# Mutations in a minibinder against a sugar O-methyltransferase

The target is dTDP-6-deoxy-L-hexose 3-O-methyltransferase from Alphaproteobacteria.

Target sequence: MKKKLLDIKKNFDYENAYMLSAPVERIGKLVSRFELFNKIKAIPGEIIECGVFKGSSLSQFVKLRALYGHSSSKKIIAFDTFGKFPEKCSSDDKKYLKNFTSEAGNQSIEKNKLLKIFKELGVDKNLELIKGNILKTLPQFIKSNKHIKISLLHIDVDTYEPTKICLDILYPHVVKNGVVILDDYGAFPGANKAIDEFFSNKPNVIKSLPYSSYISYVIK

Starting binder sequence: PSLDYLLYPSLDPEVNRKKRKLMKEYQREFQKLYKKYGYSGNPKLSEALIKNFQRLRKKVKRVR

This is the structural model for those sequences.
């Protein structure tokens, strides 16, 4: 398996290539994350991302935090294997996970590579990357962080059991008017089941933005 | 992350035009399903969203 270092000195070429080649709908995803982050920029509480993959959304959040001057007041905590995806999931999810991995790959960005990129860009302060299977790392994390308050929770872990544990453990720590981004809603039946079960007895409404059909969110 | 990889541009402009049309149809149906079923925890909404996504996925793969 060949590793390639991102050359951040070519960032102007990368930006131009992306902006010229990206379909209109991909811009909608960037705008959606800006809009959802803006809802919580004045609300106290940390930012938690569950599922990092290649680092696109996390990179956007660390930069938005820095742009708005919140790097000291809003810790970002991210959970991922930072490597190969876990092989076990429910039978209902196996087909959909295989469809995704056949198209996008089954490998997240490595933790140290991501930290190096953020350090070179000066956005690595007040950031914690927690490597491992979230089914094991999230319960351990909350034991040491029982009083954490969350303003933005981004759930992007694809399948039933990881989605369920993220909601069960972290949603109670989301502050009033905090935002929960449900990246997989509509795409993965296991994620949908966990989300539907969790919210079935709650007054919250799952929303979508008009220009982005695959980012769903809840305001607490 | 699932839709992004389906929508990578082709070198053929006509394929890209067809993909954009399919994405617009998908987005309109997505919004209609939210209006029709309304609330989280509705298995009919969740099932319909999955079917809509899988329909898009099949159509996009055939355009290539």
């Amino acid at each position: 398996m060949k590793k390639k270092l991102l050359d951040i000195k070519k960032n102007f070429d990368y930006e131009n290539a992306y902006m010229l080649s990206a379909p209109v709908e991909r811009i909608g995803k960037l705008v959606s994350r800006f809009e959802l982050f803006n809802k919580i920029k004045a609300i106290p509480g940390e930012i938690i991302e569950c599922g990092v993959f290649k680092g696109s959304s996390l990179s956007q959040f660390v930069k938005l935090r820095a742009l708005y001057g919140h790097s000291s007041s809003k810790k970002i905590i991210a959970f991922d294997t930072f490597g190969k995806f876990p092989e076990k999931c429910s039978s209902d999810d196996k087909k959909y996970l295989k469809n995704f991995t056949s198209e996008a790959g089954n490998q997240s960005i490595e933790k140290n590579k991501l930290l190096k990129i953020f350090k070179e860009l000066g956005v690595d302060k007040n950031l914690e990357l927690i490597k491992g299977n979230i089914l094991k790392t999230l319960p351990q994390f909350i034991k040491s962080n029982k009083h954490i308050k969350i303003s933005l929770l981004h759930i992007d872990v694809d399948t039933y059991e990881p989605t369920k544990i993220c909601l069960d453990i972290l949603y109670p720590h989301v502050v009033k008017n905090g935002v929960v981004i449900l990246d997989d809603y509509g795409a993965f039946p296991g994620a949908n089941k966990a989300i539907d079960e969790f919210f079935s007895n709650k007054p919250n409404v799952i929303k979508s933005l008009p220009y982005s059909s695959y980012i769903s969110y809840v305001i607490k | 992350p699932s839709l992004d990889y389906l929508l990578y541009p082709s070198l053929d402009p006509e394929v890209n035009r067809k993909k954009r049309k399919l994405m617009k149809e998908y987005q309109r149906e997505f919004q209609k399903l939210y209006k029709k079923y309304g609330y989280s925890g509705n298995p009919k909404l969740s099932e319909a969203l999955i079917k809509n996504f899988q329909r898009l996925r099949k159509k996009v793969k055939r355009v290539r």

All structures and outcomes here are computed predictions, and none has been tested experimentally.

## The N-terminal loop and the two helices

With L6F+Y8D+L49F, predicted binding is weaker than for the starting design. The first two mutations lie in the binder's N-terminal loop and the third in helix 2. Neither sequence can be placed reliably on the target, so contacts offer no explanation. The start remains the running best.

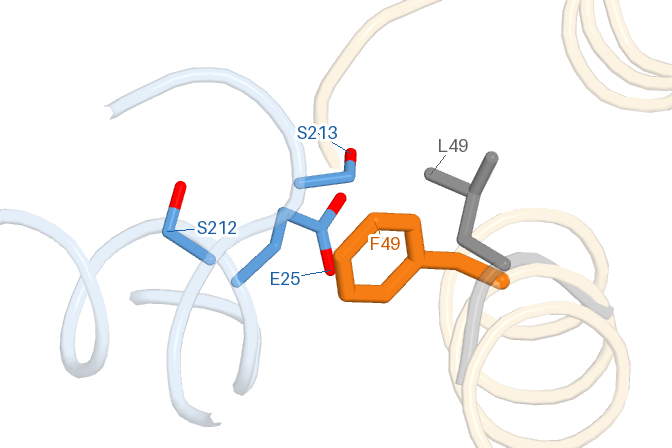
L49F near target E25, S212 and S213, with the old binder laid onto the new pose, the old side chain gray, the new one orange and target residues blue. Here and below, any dashes link polar atoms that lie close in one sampled model; a bond that most other predictions lack is treated as absent in the text.

P1M+Q54D+R57H is predicted to be beneficial and becomes the running best. The binder now has a defined binding mode. M1 lies against target F85, F100 and D158, and its backbone hydrogen-bonds to target D183. In helix 2, D54 touches and hydrogen-bonds to target Y96, while H57 rests on target N99. Flexible, nonpolar methionine plausibly suits the two phenylalanines, although the gain belongs to the mutations as a group.

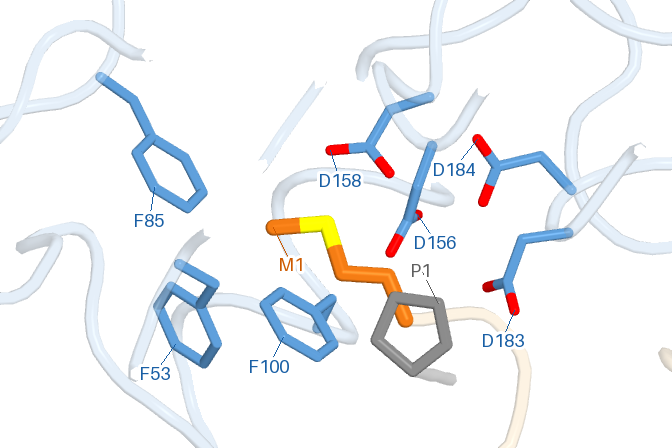
P1M with target F85, F100, D156, D158, D183 and D184.

Q27D+F30W, in helix 1, also gives stronger predicted binding and is carried forward. D27 keeps the glutamine's hydrogen bond to target S213 but brings a negative charge close to target E25. W30 retains the phenylalanine's packing on target S208 and S213, gives up Y214 and adds a hydrogen bond to S208. The indole's ability both to pack and to donate a hydrogen bond may outweigh the charge repulsion.

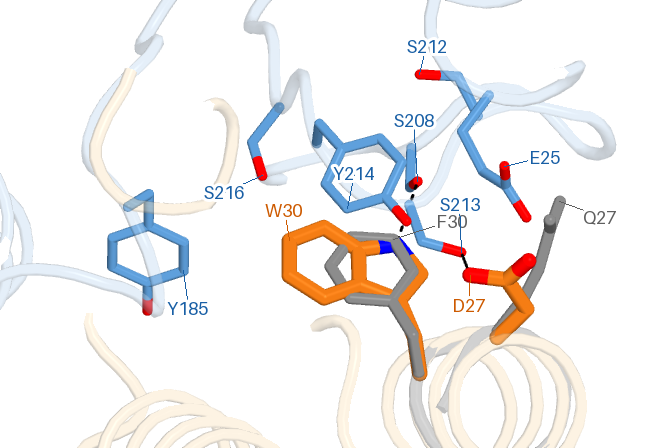
F30W and Q27D with target E25, S208, S212, S213 and Y214.

D27R+L49F+F53W is predicted to be strongly deleterious and is dropped. In the running best, binder L49 sits on target Y185 and G186, and binder F53 on target Y96. The variant has no reliable placement. Larger rings may crowd this face of helix 2, and any benefit from a positive charge near target E25 is hidden.

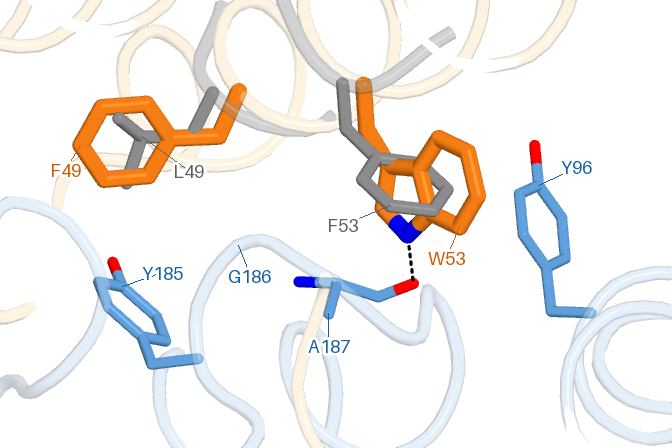
F53W and L49F with target Y96, Y185, G186 and A187.

Predicted binding is also much weaker with L7F+Y34E+P43V, which is set aside. Binder L7 and P43 make only glancing contacts beforehand, whereas Y34 in helix 1 covers target I206, K207 and S208 and hydrogen-bonds to S216. The variant loses its defined position. Replacing that ring with a charged group is a possible cause, though the other mutations may contribute.

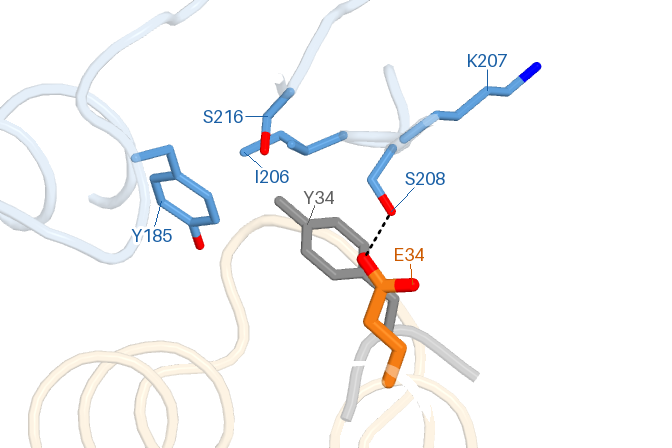
Y34E with target I206, K207, S208 and S216.

## Polar contacts and aromatic packing

D4E+M23F+F53Y strengthens predicted binding and becomes the running best. In the N-terminal loop, E4 keeps the aspartate's salt bridges to target R26 and K29. F23 in helix 1 touches target E25 and Y214 more lightly than methionine does. Y53 stays on target Y96 and adds contact with A187 and a hydrogen bond to N99, making its hydroxyl a plausible contributor. Elsewhere, the M1 backbone gains a hydrogen bond to target D156, while binder Y8 leaves target S21, A22 and P23.

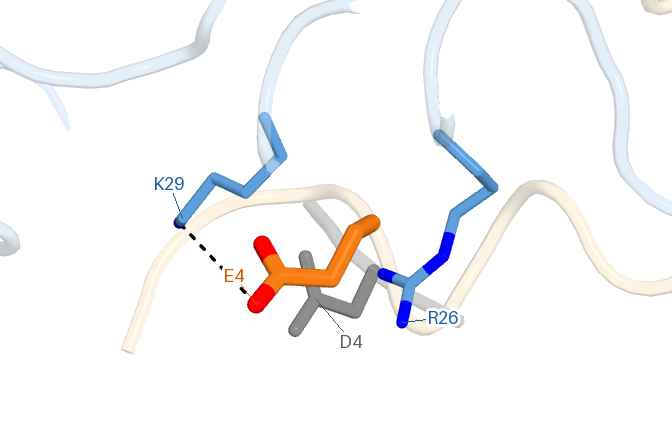
D4E with target R26 and K29.

L7A+Y34L+L49T makes predicted binding much weaker and is not kept. Each mutation shrinks a side chain that lies on the target: L7 on P23 and E25, Y34 on the stretch from I206 to S208, and L49 on Y185 and G186. The variant cannot be positioned with confidence, perhaps because too much packing is removed at once.

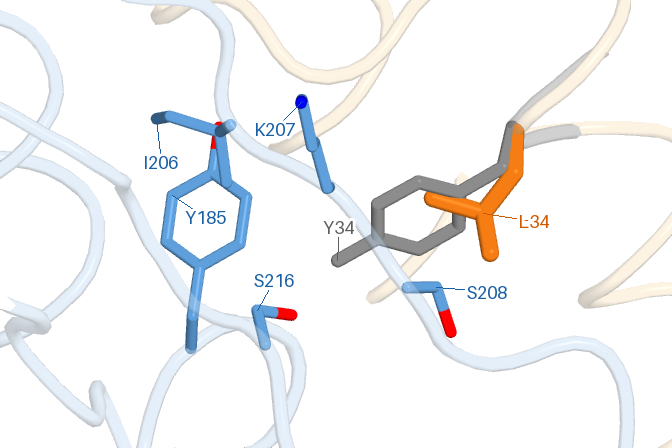
Y34L with target I206, K207, S208 and S216, the variant being laid onto the earlier design's pose.

E4D+D27N+Y53F is predicted to be deleterious, so the running best stands. Binder D4 pairs with target R26 but no longer with K29. N27 hydrogen-bonds to target S213 in place of S212 and loses packing on S212 and Y214. F53 keeps target Y96 but loses A187 and the bond to N99, and neighbouring D54 loses its salt bridge to target K95. This fits a preference for the tyrosine hydroxyl. Glutamate's reach may also help, although aspartate contacts both basic residues in an earlier design.

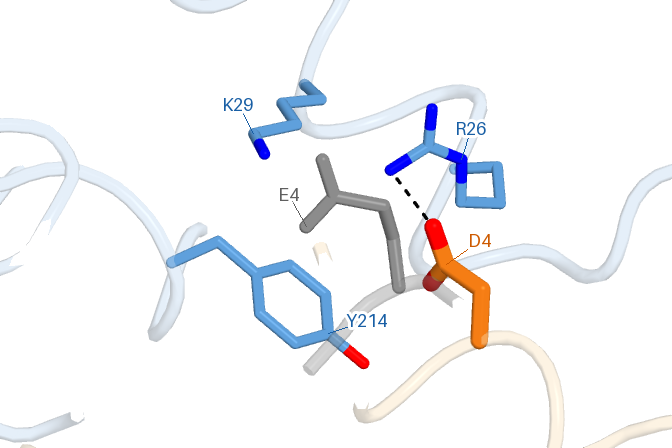
E4D with target R26, K29 and Y214.

## The connecting loop and its flanking helices

G41I+L49T is predicted to be neutral and is not adopted. In the loop between the binder's helices, G41 only grazes the target, whereas I41 settles against target I195, F199, N204, V205 and I206, a largely nonpolar patch suited to isoleucine. T49 exchanges leucine's packing on target Y185 and G186 for a hydrogen bond to N192. A gain at position 41 may be cancelling a loss at 49.

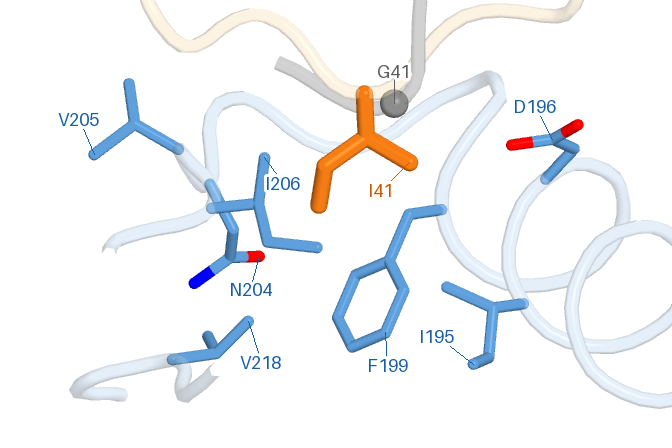
G41I with target I195, F199, N204, V205 and I206.

Q31D+L49T is predicted to be strongly deleterious and is discarded, with no dependable binding mode. In the running best, Q31 in helix 1 hydrogen-bonds to the backbone of target L209. Aspartate is shorter and lacks an amide donor, so it may be unable to keep this bond, while threonine offers less nonpolar surface than L49.

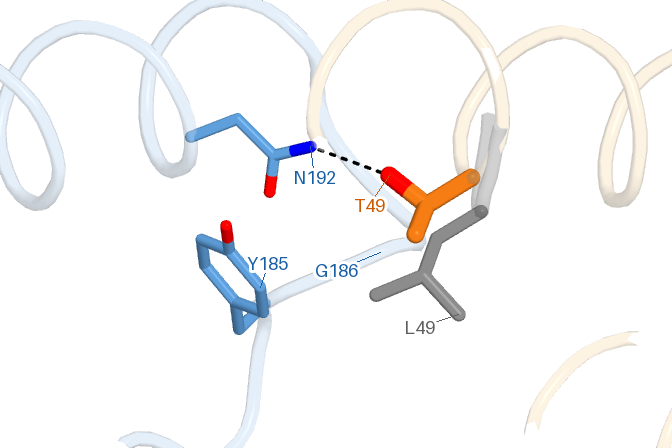
L49T with target Y185, G186 and N192.

With Y39Q+L49T, predicted binding again becomes much weaker, and the running best is unchanged. The variant's placement is uncertain. Binder Y39, in the connecting loop, has no persistent target contact beforehand, so suspicion falls on the loss of L49 packing without I41 to compensate. A role for Y39 in shaping the loop remains possible.

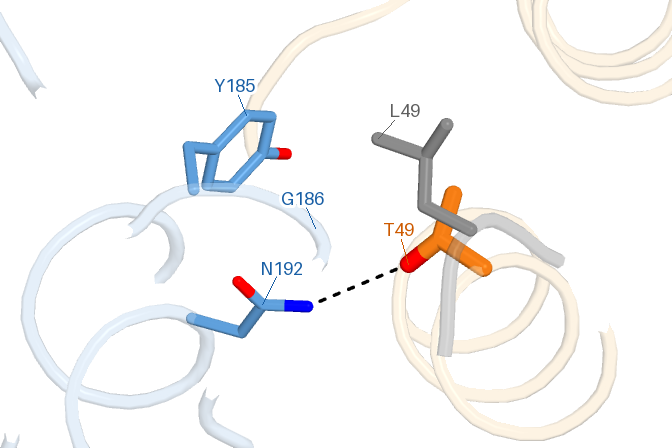
L49T beside target Y185, G186 and N192.

L7K+Y26H+Y34K likewise gives far weaker predicted binding and is dropped. It puts lysines where binder L7 meets target P23 and E25 and where Y34 meets target I206, K207 and S208. It also shrinks the helix 1 ring that rests on target Y214. No reliable complex emerges. Lost packing and a positive charge near target K207 are both possible reasons.

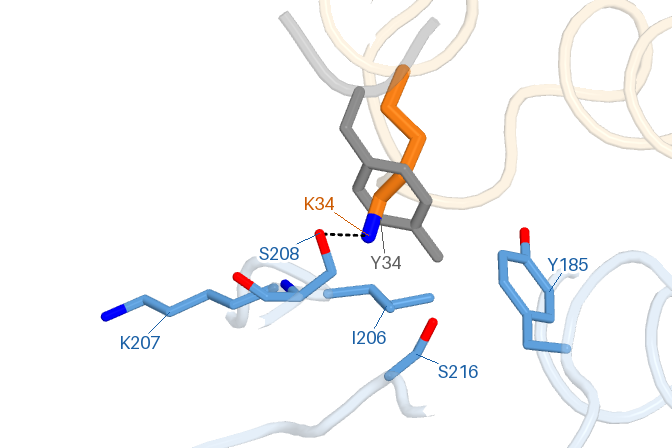
Y34K with target I206, K207, S208 and S216.

L7A+Y34L+G41I is predicted to be beneficial and becomes the running best. A7 still meets target P23 and E25. L34 only brushes target I206 and S208 and lacks the tyrosine's bond to S216. I41 packs against target I195, D196, F199, N204 and I206, and its backbone hydrogen-bonds to N204. The same L7A+Y34L pair fares far worse with L49T, so having I41 and L49 together appears to matter more than keeping L7 and Y34.

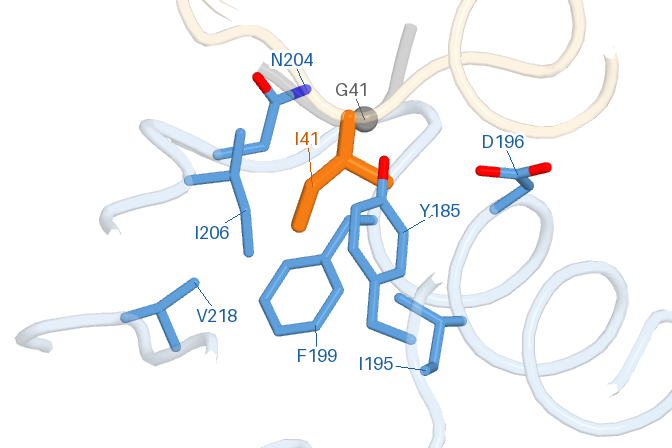
G41I with target I195, D196, F199, N204 and I206.

## The binder's ends and its nonpolar contacts

Predicted binding is weaker with Y5K+F23L+K61L, which is not carried forward. In the N-terminal loop, Y5 spans target N99, F100 and E103, whereas K5 touches only E103. L23 contacts target E25 and Y214 as phenylalanine does. At the end of helix 2, L61 loses the lysine's salt bridge to target E103, and binder H57 also leaves target N99. Thinner contact around N99 and E103 is a likely explanation.

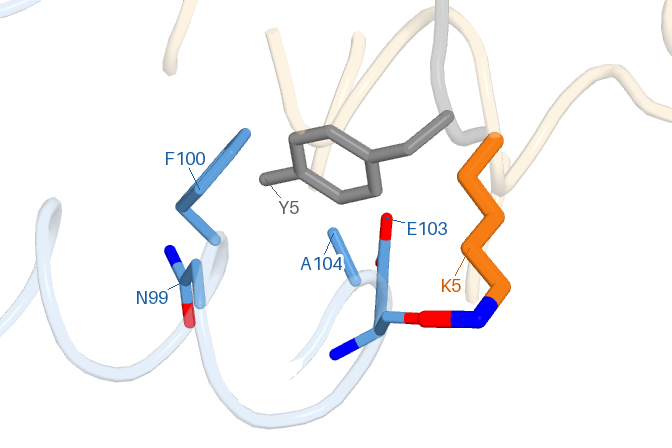
Y5K with target N99, F100 and E103.

S2G+K44A yields stronger predicted binding and becomes the running best. G2 gives up serine's hydrogen bond to target K29 and lightly touches target D183 and A187. Position 44, in helix 2, has no lasting target contact either way. Binder M1 gains a backbone-to-backbone hydrogen bond with target D183, so glycine's flexibility may help the N-terminus settle. Binder D27 also gains packing on target Y214, though it again lies near E25.

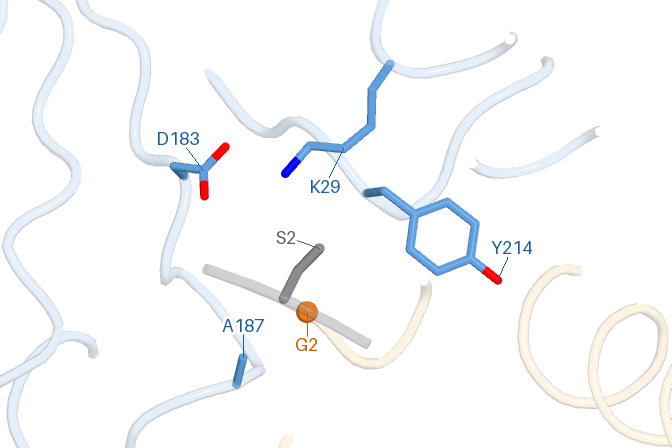
S2G with target K29, D183, A187 and Y214.

Y26H+W30N+I41W is predicted to be strongly deleterious and is not kept. Binder H26 retains only a light touch on target Y214. N30 contacts and hydrogen-bonds to target S213 but loses tryptophan's packing on Y185 and G186 and its bond to S208. W41 covers most of the isoleucine's patch and extends to target L182, Y185 and V218, while binder N42 loses a backbone hydrogen bond to target D196. The wider contact may fail to offset the losses in helix 1, or the large ring may itself distort the loop.

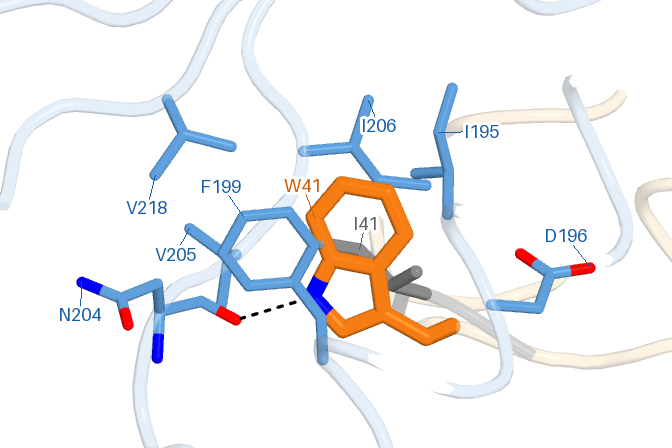
I41W with target I195, F199, V205, I206 and V218.

## The interface as a whole

The overall best design is the variant that adds S2G+K44A. Its predicted binding is far stronger than that of the start, and its interface is modelled with confidence. It carries P1M+S2G+D4E+L7A+M23F+Q27D+F30W+Y34L+G41I+K44A+F53Y+Q54D+R57H.

Final binder sequence: MGLEYLAYPSLDPEVNRKKRKLFKEYDREWQKLLKKYGYSINPALSEALIKNYDRLHKKVKRVR

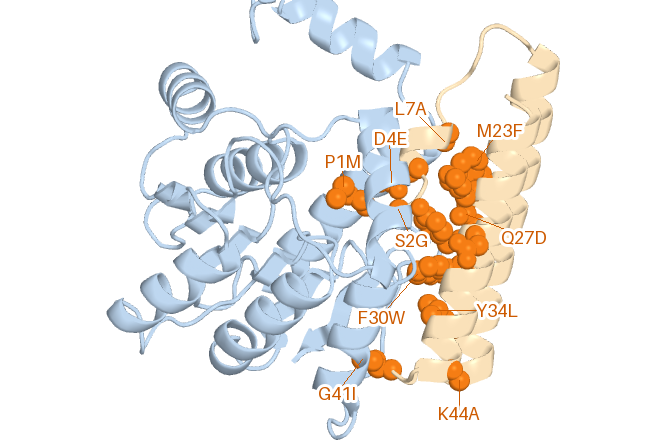
The whole final complex, with the target pale blue, the binder pale orange and side chains that differ from the start as orange spheres.

Because every variant combines mutations, the preferences at individual positions are inferences. In the binder's N-terminal loop, the predictions favor M1 against target F100 with its backbone bonded to D183 and D184, followed by a flexible G2. They also favor an acidic residue at 4 that reaches target R26 and K29, and an aromatic ring at 5 across target N99, F100 and E103.

In helix 1, the predictions favor Y26 on target Y214 and W30, which combines packing on target Y185, G186 and S213 with a hydrogen bond to S208. D27 hydrogen-bonds to target S213 and Y214 and is tolerated near E25. In the connecting loop, a branched nonpolar residue at 41 suits the patch formed by target I195, F199, V205 and I206. With I41 present, positions 7 and 34 can be smaller.

In helix 2, the predictions favor L49 on target Y185 and G186, supported by I50 on target Y96 and the G186 to P189 stretch. Y53 lies on target Y96 and hydrogen-bonds to N99, D54 pairs with target K95, and K61 and R64 pair with target E103.

The predictions argue against combinations that enlarge L49 or make it polar, put a charge at 34, shrink the rings at 26 and 30, or strip away the contacts around target N99 and E103.